# Mutating a nanobody against a DjlA N-terminal domain protein

The surface this nanobody covers is a patch of helices and loops, rich in leucine and phenylalanine and dotted with polar side chains. It belongs to a co-chaperone DjlA N-terminal domain-containing protein from Lachnospiraceae.

Target sequence: MDANKEWMKDPALTGIDKAKLSFLEKLFMQSASIDMSNQKEMLPFLLSLSKLSRENNISFDKEEITLIYSILQKYSSKEDIAKMEKISSAFHFQ

Starting nanobody: EVQLLESGGGEVQPGGSLRLSCAASGSSFIVYMSSWYRQAPGKQREWVSTILGFGDTFYAESVKGRFTISRDNAKNTLYLQMSSLRAEDTAVYYCARLTTPPGRFFAFSEYWGQGTLVTVKP

The two are predicted to dock like this:
């Protein structure tokens, strides 16, 4: 998946703050380089993500996450979707 | 706000054991992970162990096989069972918690306790 994501340009996302989309892009760029089953890689990734979110006051509601997830599925491979589901599980998106 | 309070520190001889506790109080939040860190005099804080919301546990290499992280959700308390203690384990131990308000996503808040001192005599 390309770091300059076509998904961010999808017209359905026009109403979402670009800073929040940029946060998700960084998440996906970083997640692409880690082994989600490797404890030594997963923990620093989660800590880095939490720091980035706090520094940029990132917060999504369920409607936003649901919309973004549906758009990401249009542009993502099955392997990338599996990674997103692991992240979603870890953060209790239900 | 969540408040975290560590207890259970003290002095022990090498090879001894201690159990640290971290009691959480305050507002209800979804807990993503709980961790122990430690800071020895003159050194940077280092990660010790983490338990995720699903129960998966992770340990720094320096403590694997000697320390066990666990929790009691009913008591909202995190534990660190330390055994086979060594002088290099001497440090102030801190618990930390990563949370989010219910219904929000990626809205991370990080809370820290004030620390409990563990001294392993040389």
């Amino acid at each position: 998946m390309d770091a300059n994501k076509e998904w961010m340009k999808d017209p359905a996302l026009t109403g979402i703050d670009k800073a929040k989309l940029s946060f998700l892009e960084k998440l996906f760029m970083q997640s692409a380089s880690i082994d989600m089953s490797n404890q030594k890689e997963m923990l620093p990734f989660l800590l880095s993500l939490s720091k980035l979110s706090r520094e940029n006051n990132i917060s999504f509601d369920k409607e936003e996450i649901t919309l973004i997830y549906s758009i990401l599925q249009k542009y993502s491979s099955k392997e990338d979707i599996a990674k997103m589901e692991k992240i979603s599980s870890a953060f209790h998106f239900q | 706000e969540v408040q975290l309070l560590e207890s259970g520190g003290g002095e022990v001889q090498p090879g001894g054991s201690l159990r640290l506790s971290c009691a959480a109080s305050g507002s209800s939040f979804i807990v993503y992970m709980s961790s122990w860190y430690r800071q020895a005099p003159g050194k940077q804080r280092e990660w010790v162990s983490t338990i995720l919301g699903f129960g998966d546990t992770f340990y720094a290499e320096s403590v694997k096989g000697r320390f066990t992280i666990s929790r009691d959700n009913a008591k909202n308390t995190l534990y660190l069972q330390m055994s086979s203690l060594r002088a290099e384990d001497t440090a102030v131990y801190y618990c930390a918690r990563l949370t989010t308000p219910p219904g929000r996503f990626f809205a991370f808040s990080e809370y820290w306790g004030q620390g409990t001192l563990v001294t392993v005599k040389p």

Numbering is sequential along each chain and follows no antibody scheme. Of the nanobody's binding loops, CDR1 and CDR2 start out against target residues 39–47 and 89–92, while CDR3 reaches residues including Phe23, Ser53 and Phe60. All structures and binding effects here are computed, not measured.

## Tyr32→Pro

Predicted affinity for this mutant goes up relative to the start. In CDR1, tyrosine rests against target Phe91, whereas proline meets both Phe91 and Phe93. Its compact, rigid ring may suit this aromatic patch, although contacts also shift elsewhere. The mutation is carried forward.

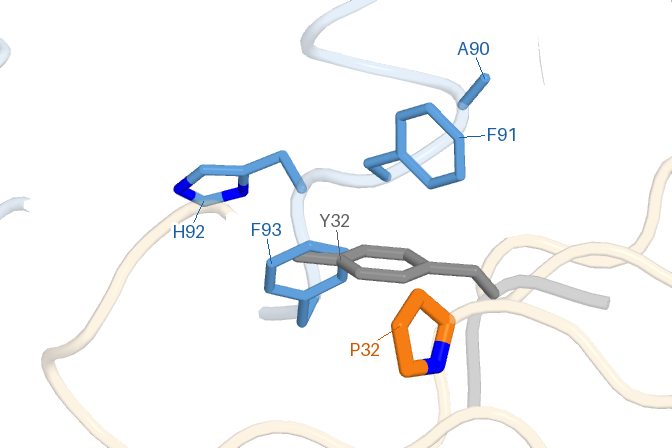
Tyr32→Pro, with the old side chain in gray, the new one in orange, and target Ala90, Phe91, His92 and Phe93 in blue. The close-ups each come from a single predicted structure, whose polar contacts are dashed; the discussion ignores those that don't recur across predictions.

## Thr100→Tyr

With Thr100→Tyr, modelled binding strengthens. This CDR3 position touches target Phe93 either way, but tyrosine adds a hydrogen bond to the backbone of target His92. Its longer reach plausibly explains the gain, and it joins Pro32 in the best design so far.

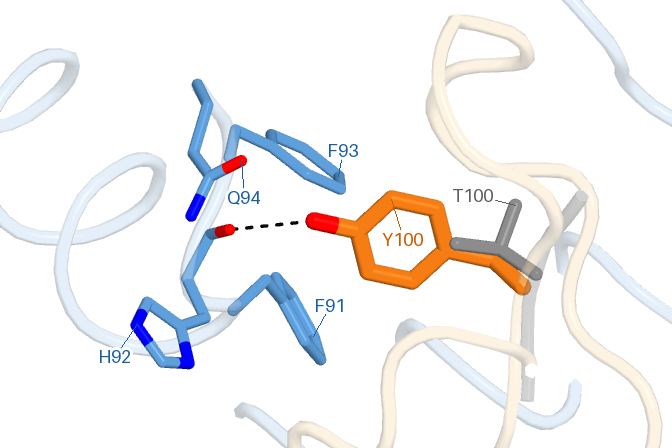
Thr100→Tyr beside target Phe91, His92, Phe93 and Gln94.

## Leu98→Phe

This mutant shows greatly reduced predicted binding. Leucine in CDR3 lies against target Ser50 and Phe91; with phenylalanine, the nanobody cannot be placed reliably. The ring may be too bulky for the space. Leucine stays.

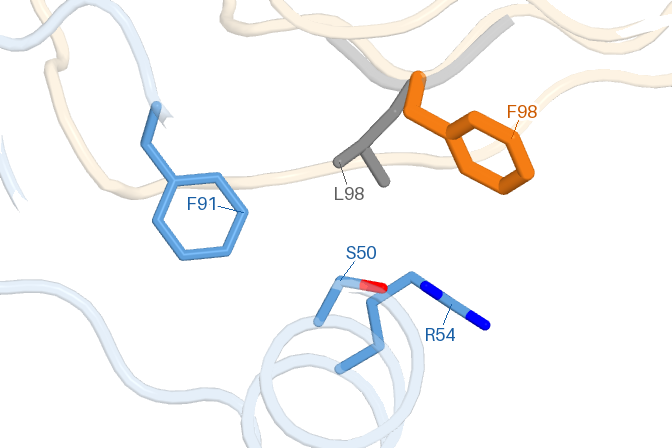
Leu98→Phe laid onto the earlier design's pose, near target Ser50, Arg54 and Phe91.

## Ala107→Leu

Compared with the best design so far, this mutant's computed affinity is far lower. Both side chains touch target Ser59 from CDR3, and packing against target Ser53 merely passes from binder Phe108 to Phe106. These contacts do not explain so large a loss. Alanine is kept.

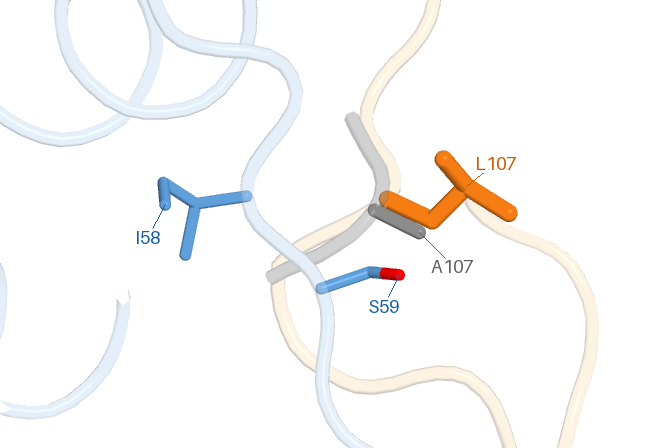
Ala107→Leu beside target Ile58 and Ser59.

## Phe108→Ile

Predicted affinity for this mutant drops sharply. The CDR3 phenylalanine spans target Ser50, Ser53, Arg54, Phe91 and Phe93, while isoleucine yields no trustworthy complex. A smaller, branched side chain probably cannot bridge these two stretches of the target, so the ring remains.

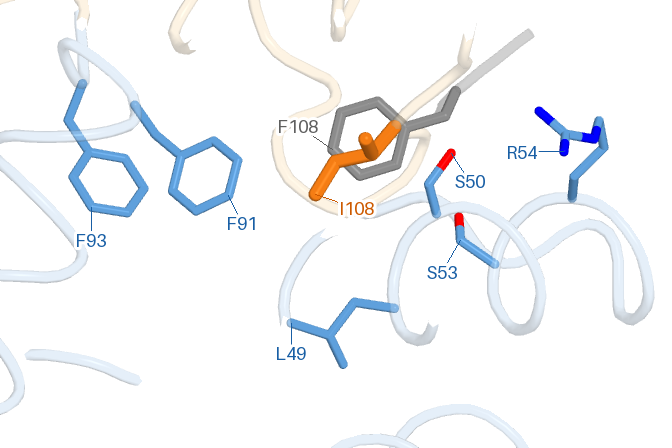
Phe108→Ile among target Ser50, Ser53, Arg54, Phe91 and Phe93.

## Phe106→Val

With Phe106→Val, expected binding falls steeply. In CDR3, Phe106 nestles among target Phe23, Leu27, Phe60, Phe91 and Phe93, and its backbone hydrogen-bonds to target Ser53. The valine mutant's placement is uncertain, but so short a side chain would likely leave this hydrophobic pocket underfilled. It is set aside.

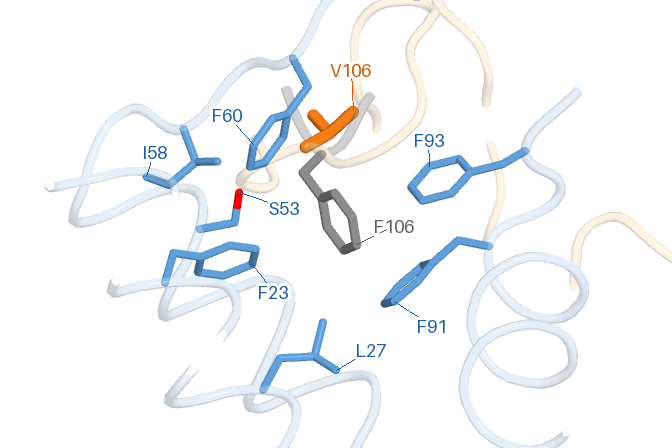
Phe106→Val laid onto the earlier design's pose, among target Phe23, Leu27, Phe60, Phe91 and Phe93.

## Leu98→Lys + Phe106→Leu

This double mutant shows much weaker predicted binding and has no dependable pose. Lysine brings a charge to where leucine meets target Ser50 and Phe91, and leucine at 106 removes the ring from the aromatic pocket. Either CDR3 change could be responsible, and neither is kept.

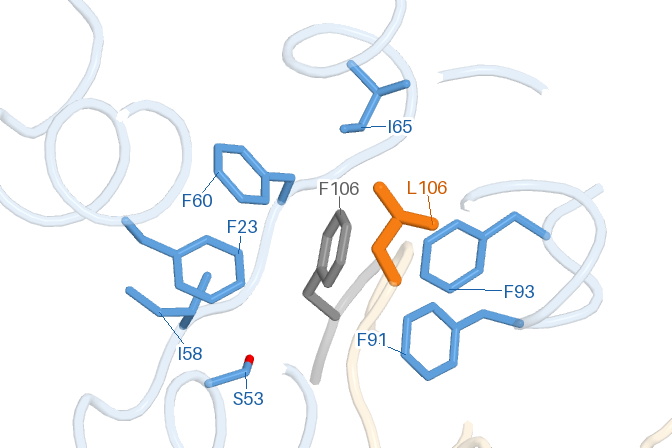
Phe106→Leu laid onto the earlier design's pose, near target Phe23, Phe60, Phe91 and Phe93.

## Phe58→Trp

Against the best design so far, this mutant's modelled affinity is about the same. Phenylalanine in CDR2 covers target Gln39, Met42 and Leu43, and tryptophan extends to Leu46 as well. This helix apparently has room for a larger ring without rewarding it. Phenylalanine stays.

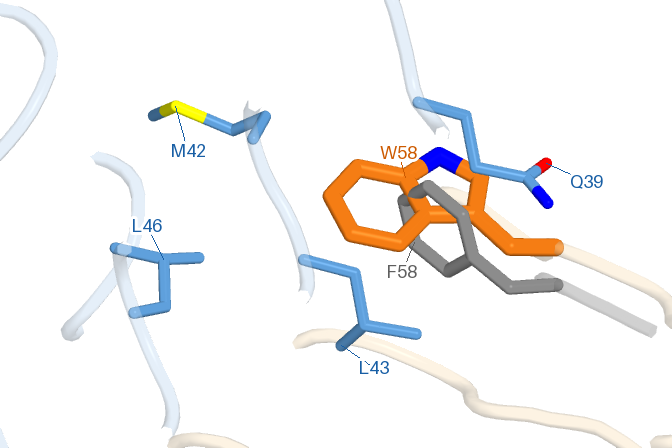
Phe58→Trp against target Gln39, Met42, Leu43 and Leu46.

## Thr50→Ala

Predicted affinity for this mutant goes down. Both residues contact target Leu43 from CDR2, so no lost partner accounts for the decline. Alanine may simply fill the space less snugly. Threonine is retained.

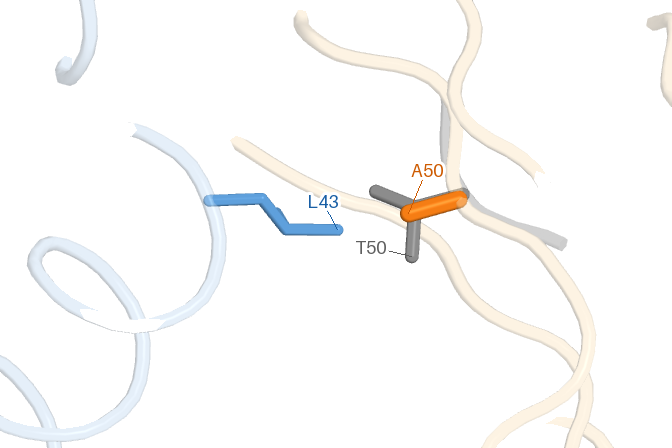
Thr50→Ala beside target Leu43.

## Phe54→Asn + Asp56→Leu

With this CDR2 pair, computed binding improves. Asparagine keeps phenylalanine's contact with target Ser89 but gives up His92. Aspartate has no steady partner, whereas its leucine replacement reaches target Met42, and binder Leu52 gains target Leu46. Better hydrophobic coverage of that helix is a plausible cause, but neither mutation is tested alone. Both enter the best design so far.

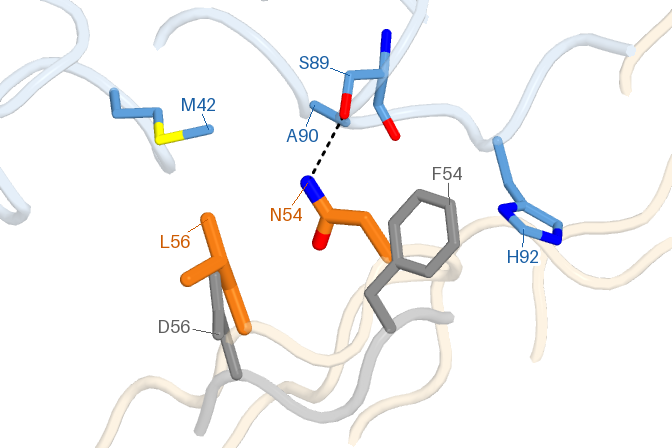
Phe54→Asn + Asp56→Leu with target Met42, Ser89, Ala90 and His92.

## Leu52→Tyr

This mutant shows far poorer predicted binding. Leucine in CDR2 sits between target Leu46 and Ala90. Tyrosine keeps Ala90, loses Leu46, reaches Met36 and Phe91, and hydrogen-bonds to Gln39. Meanwhile, binder Met33 trades target Leu46 and Leu47 for Leu43, which binder Thr50 no longer touches. The larger residue seems to win its contacts by disturbing its neighbors, and it is not kept.

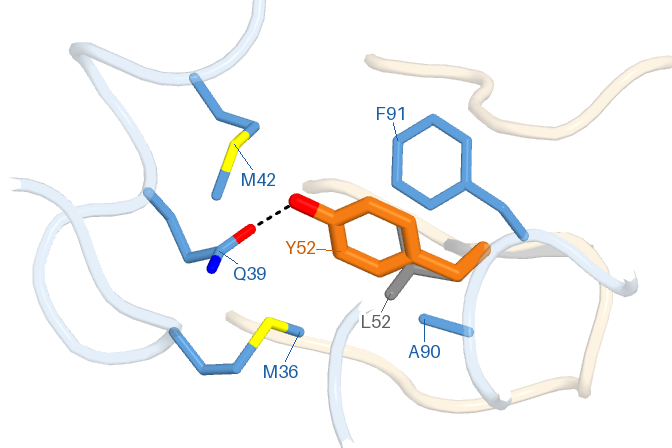
Leu52→Tyr with the old binder laid onto the new pose, near target Met36, Gln39, Ala90 and Phe91.

## Thr50→Asn + Phe105→Ile

Relative to the best design so far, this mutant's expected affinity is much lower. In CDR2, asparagine exchanges packing on target Leu43 for hydrogen bonding to Gln39. In CDR3, Phe105 pairs backbone to backbone with target Phe60 and also lies against Asp61, Lys62, Ile65, Phe93 and Gln94; isoleucine holds none of these steadily. That loss looks costly, but the two effects cannot be separated. Both mutations are dropped.

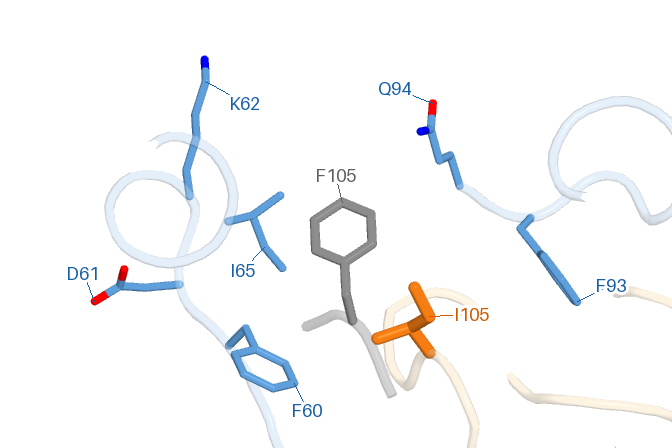
Phe105→Ile with target Phe60, Asp61, Lys62, Ile65, Phe93 and Gln94.

## Phe105→Tyr

Predicted affinity for this mutant stays about the same. Tyrosine preserves phenylalanine's contacts and adds a hydrogen bond to the backbone of target Gln94. A bond to the end of the chain may do little more than replace one with water. Phenylalanine remains.

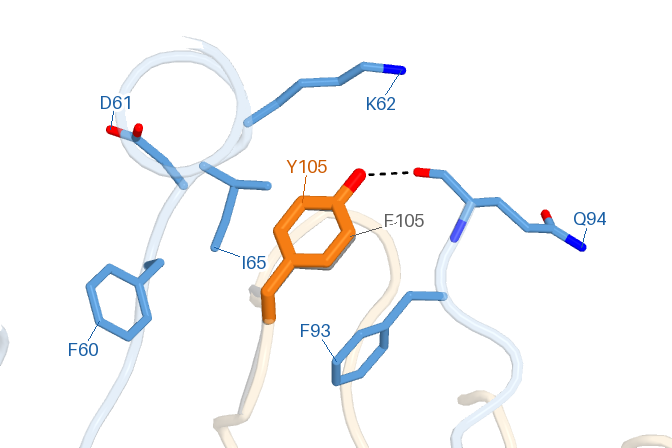
Phe105→Tyr with target Phe60, Lys62, Ile65, Phe93 and Gln94.

## Pro32→Val + Gly53→Ala

With these mutations, modelled binding holds roughly steady. Valine in CDR1 touches target Phe91 as proline does. In CDR2, glycine's backbone hydrogen bond to target His92 gives way to alanine packing against the same residue. These look like even exchanges, and neither is carried forward.

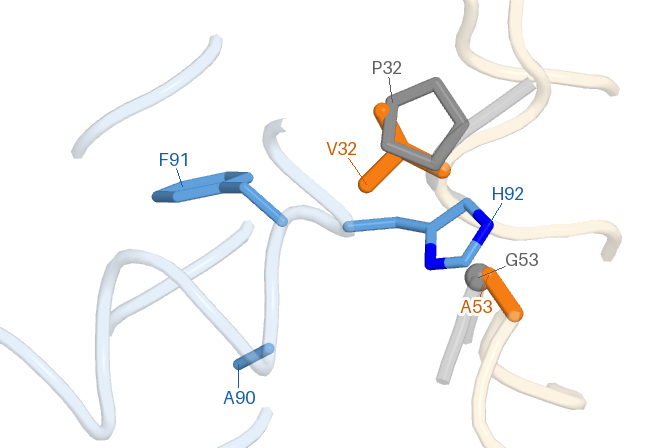
Pro32→Val + Gly53→Ala beside target Ala90, Phe91 and His92.

## Gly53→Ala

This single mutant shows essentially unchanged predicted binding. Packing again replaces the hydrogen bond to target His92. Since alanine is neutral alone, valine at binder position 32 is probably near neutral in the preceding pair too. Glycine stays.

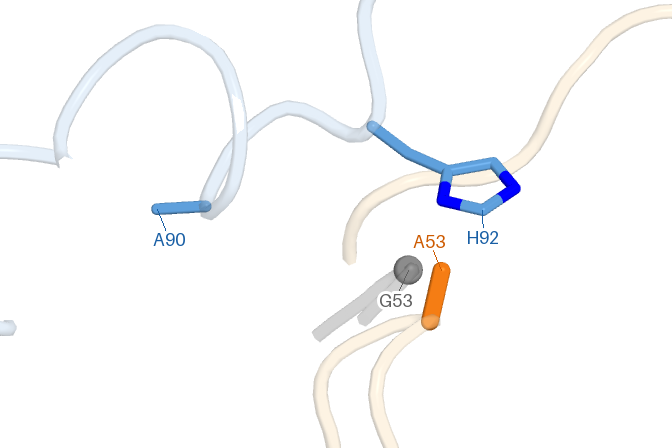
Gly53→Ala beside target Ala90 and His92.

## Arg104→Lys

This mutant's computed affinity roughly matches that of the best design so far. Arginine in CDR3 hydrogen-bonds to target Ser59, while lysine only grazes Ser59 and Phe60, which suggests that the bond contributes little. Arginine is kept.

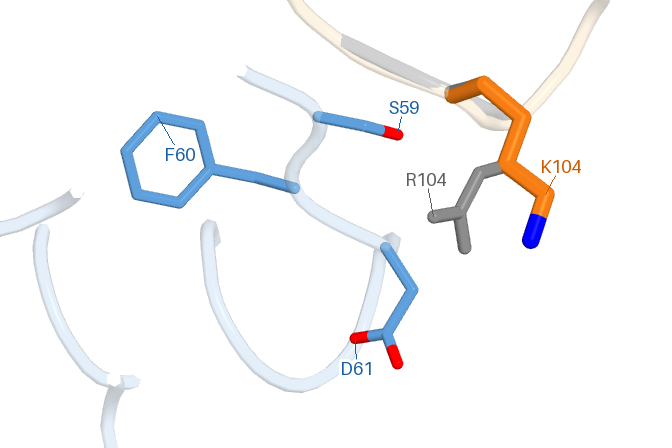
Arg104→Lys near target Ser59, Phe60 and Asp61.

## The resulting design

The best design overall carries Tyr32→Pro + Phe54→Asn + Asp56→Leu + Thr100→Tyr. It is predicted to bind far better than the start, and its interface is modelled with confidence.

Final sequence: EVQLLESGGGEVQPGGSLRLSCAASGSSFIVPMSSWYRQAPGKQREWVSTILGNGLTFYAESVKGRFTISRDNAKNTLYLQMSSLRAEDTAVYYCARLTYPPGRFFAFSEYWGQGTLVTVKP

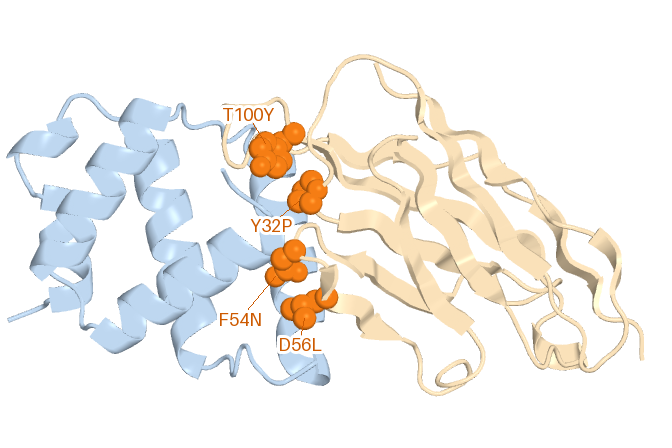
The final complex, with the target in pale blue, the nanobody in pale orange, and side chains that differ from the start as orange spheres.

## What this target wants from a binder

The predictions favor an aromatic CDR3. Binder Phe106 fills the pocket lined by target Phe23, Leu27 and Phe60, and binder Phe108 bridges target Ser50 and Phe91. Position 105 accepts phenylalanine or tyrosine, both keeping the backbone bond to target Phe60, while tyrosine at 100 reaches the backbone of target His92. Binder Glu110 forms a salt bridge with target Arg54, though its worth is untested.

In CDR1 and CDR2, the models favor a compact residue at 32, threonine at 50, and hydrophobic cover for target Met42, Leu43 and Leu46. That cover includes binder Leu52, an aromatic ring at 58, and Leu56, tested only alongside Asn54.

The predictions argue against swapping the rings at binder 106 and 108, and probably 105, for aliphatic side chains, and against enlarging Leu52, Leu98 or Ala107. Conservative changes at 53, 58, 104 and 105 are tolerated but bring no predicted gain, even when they add a contact.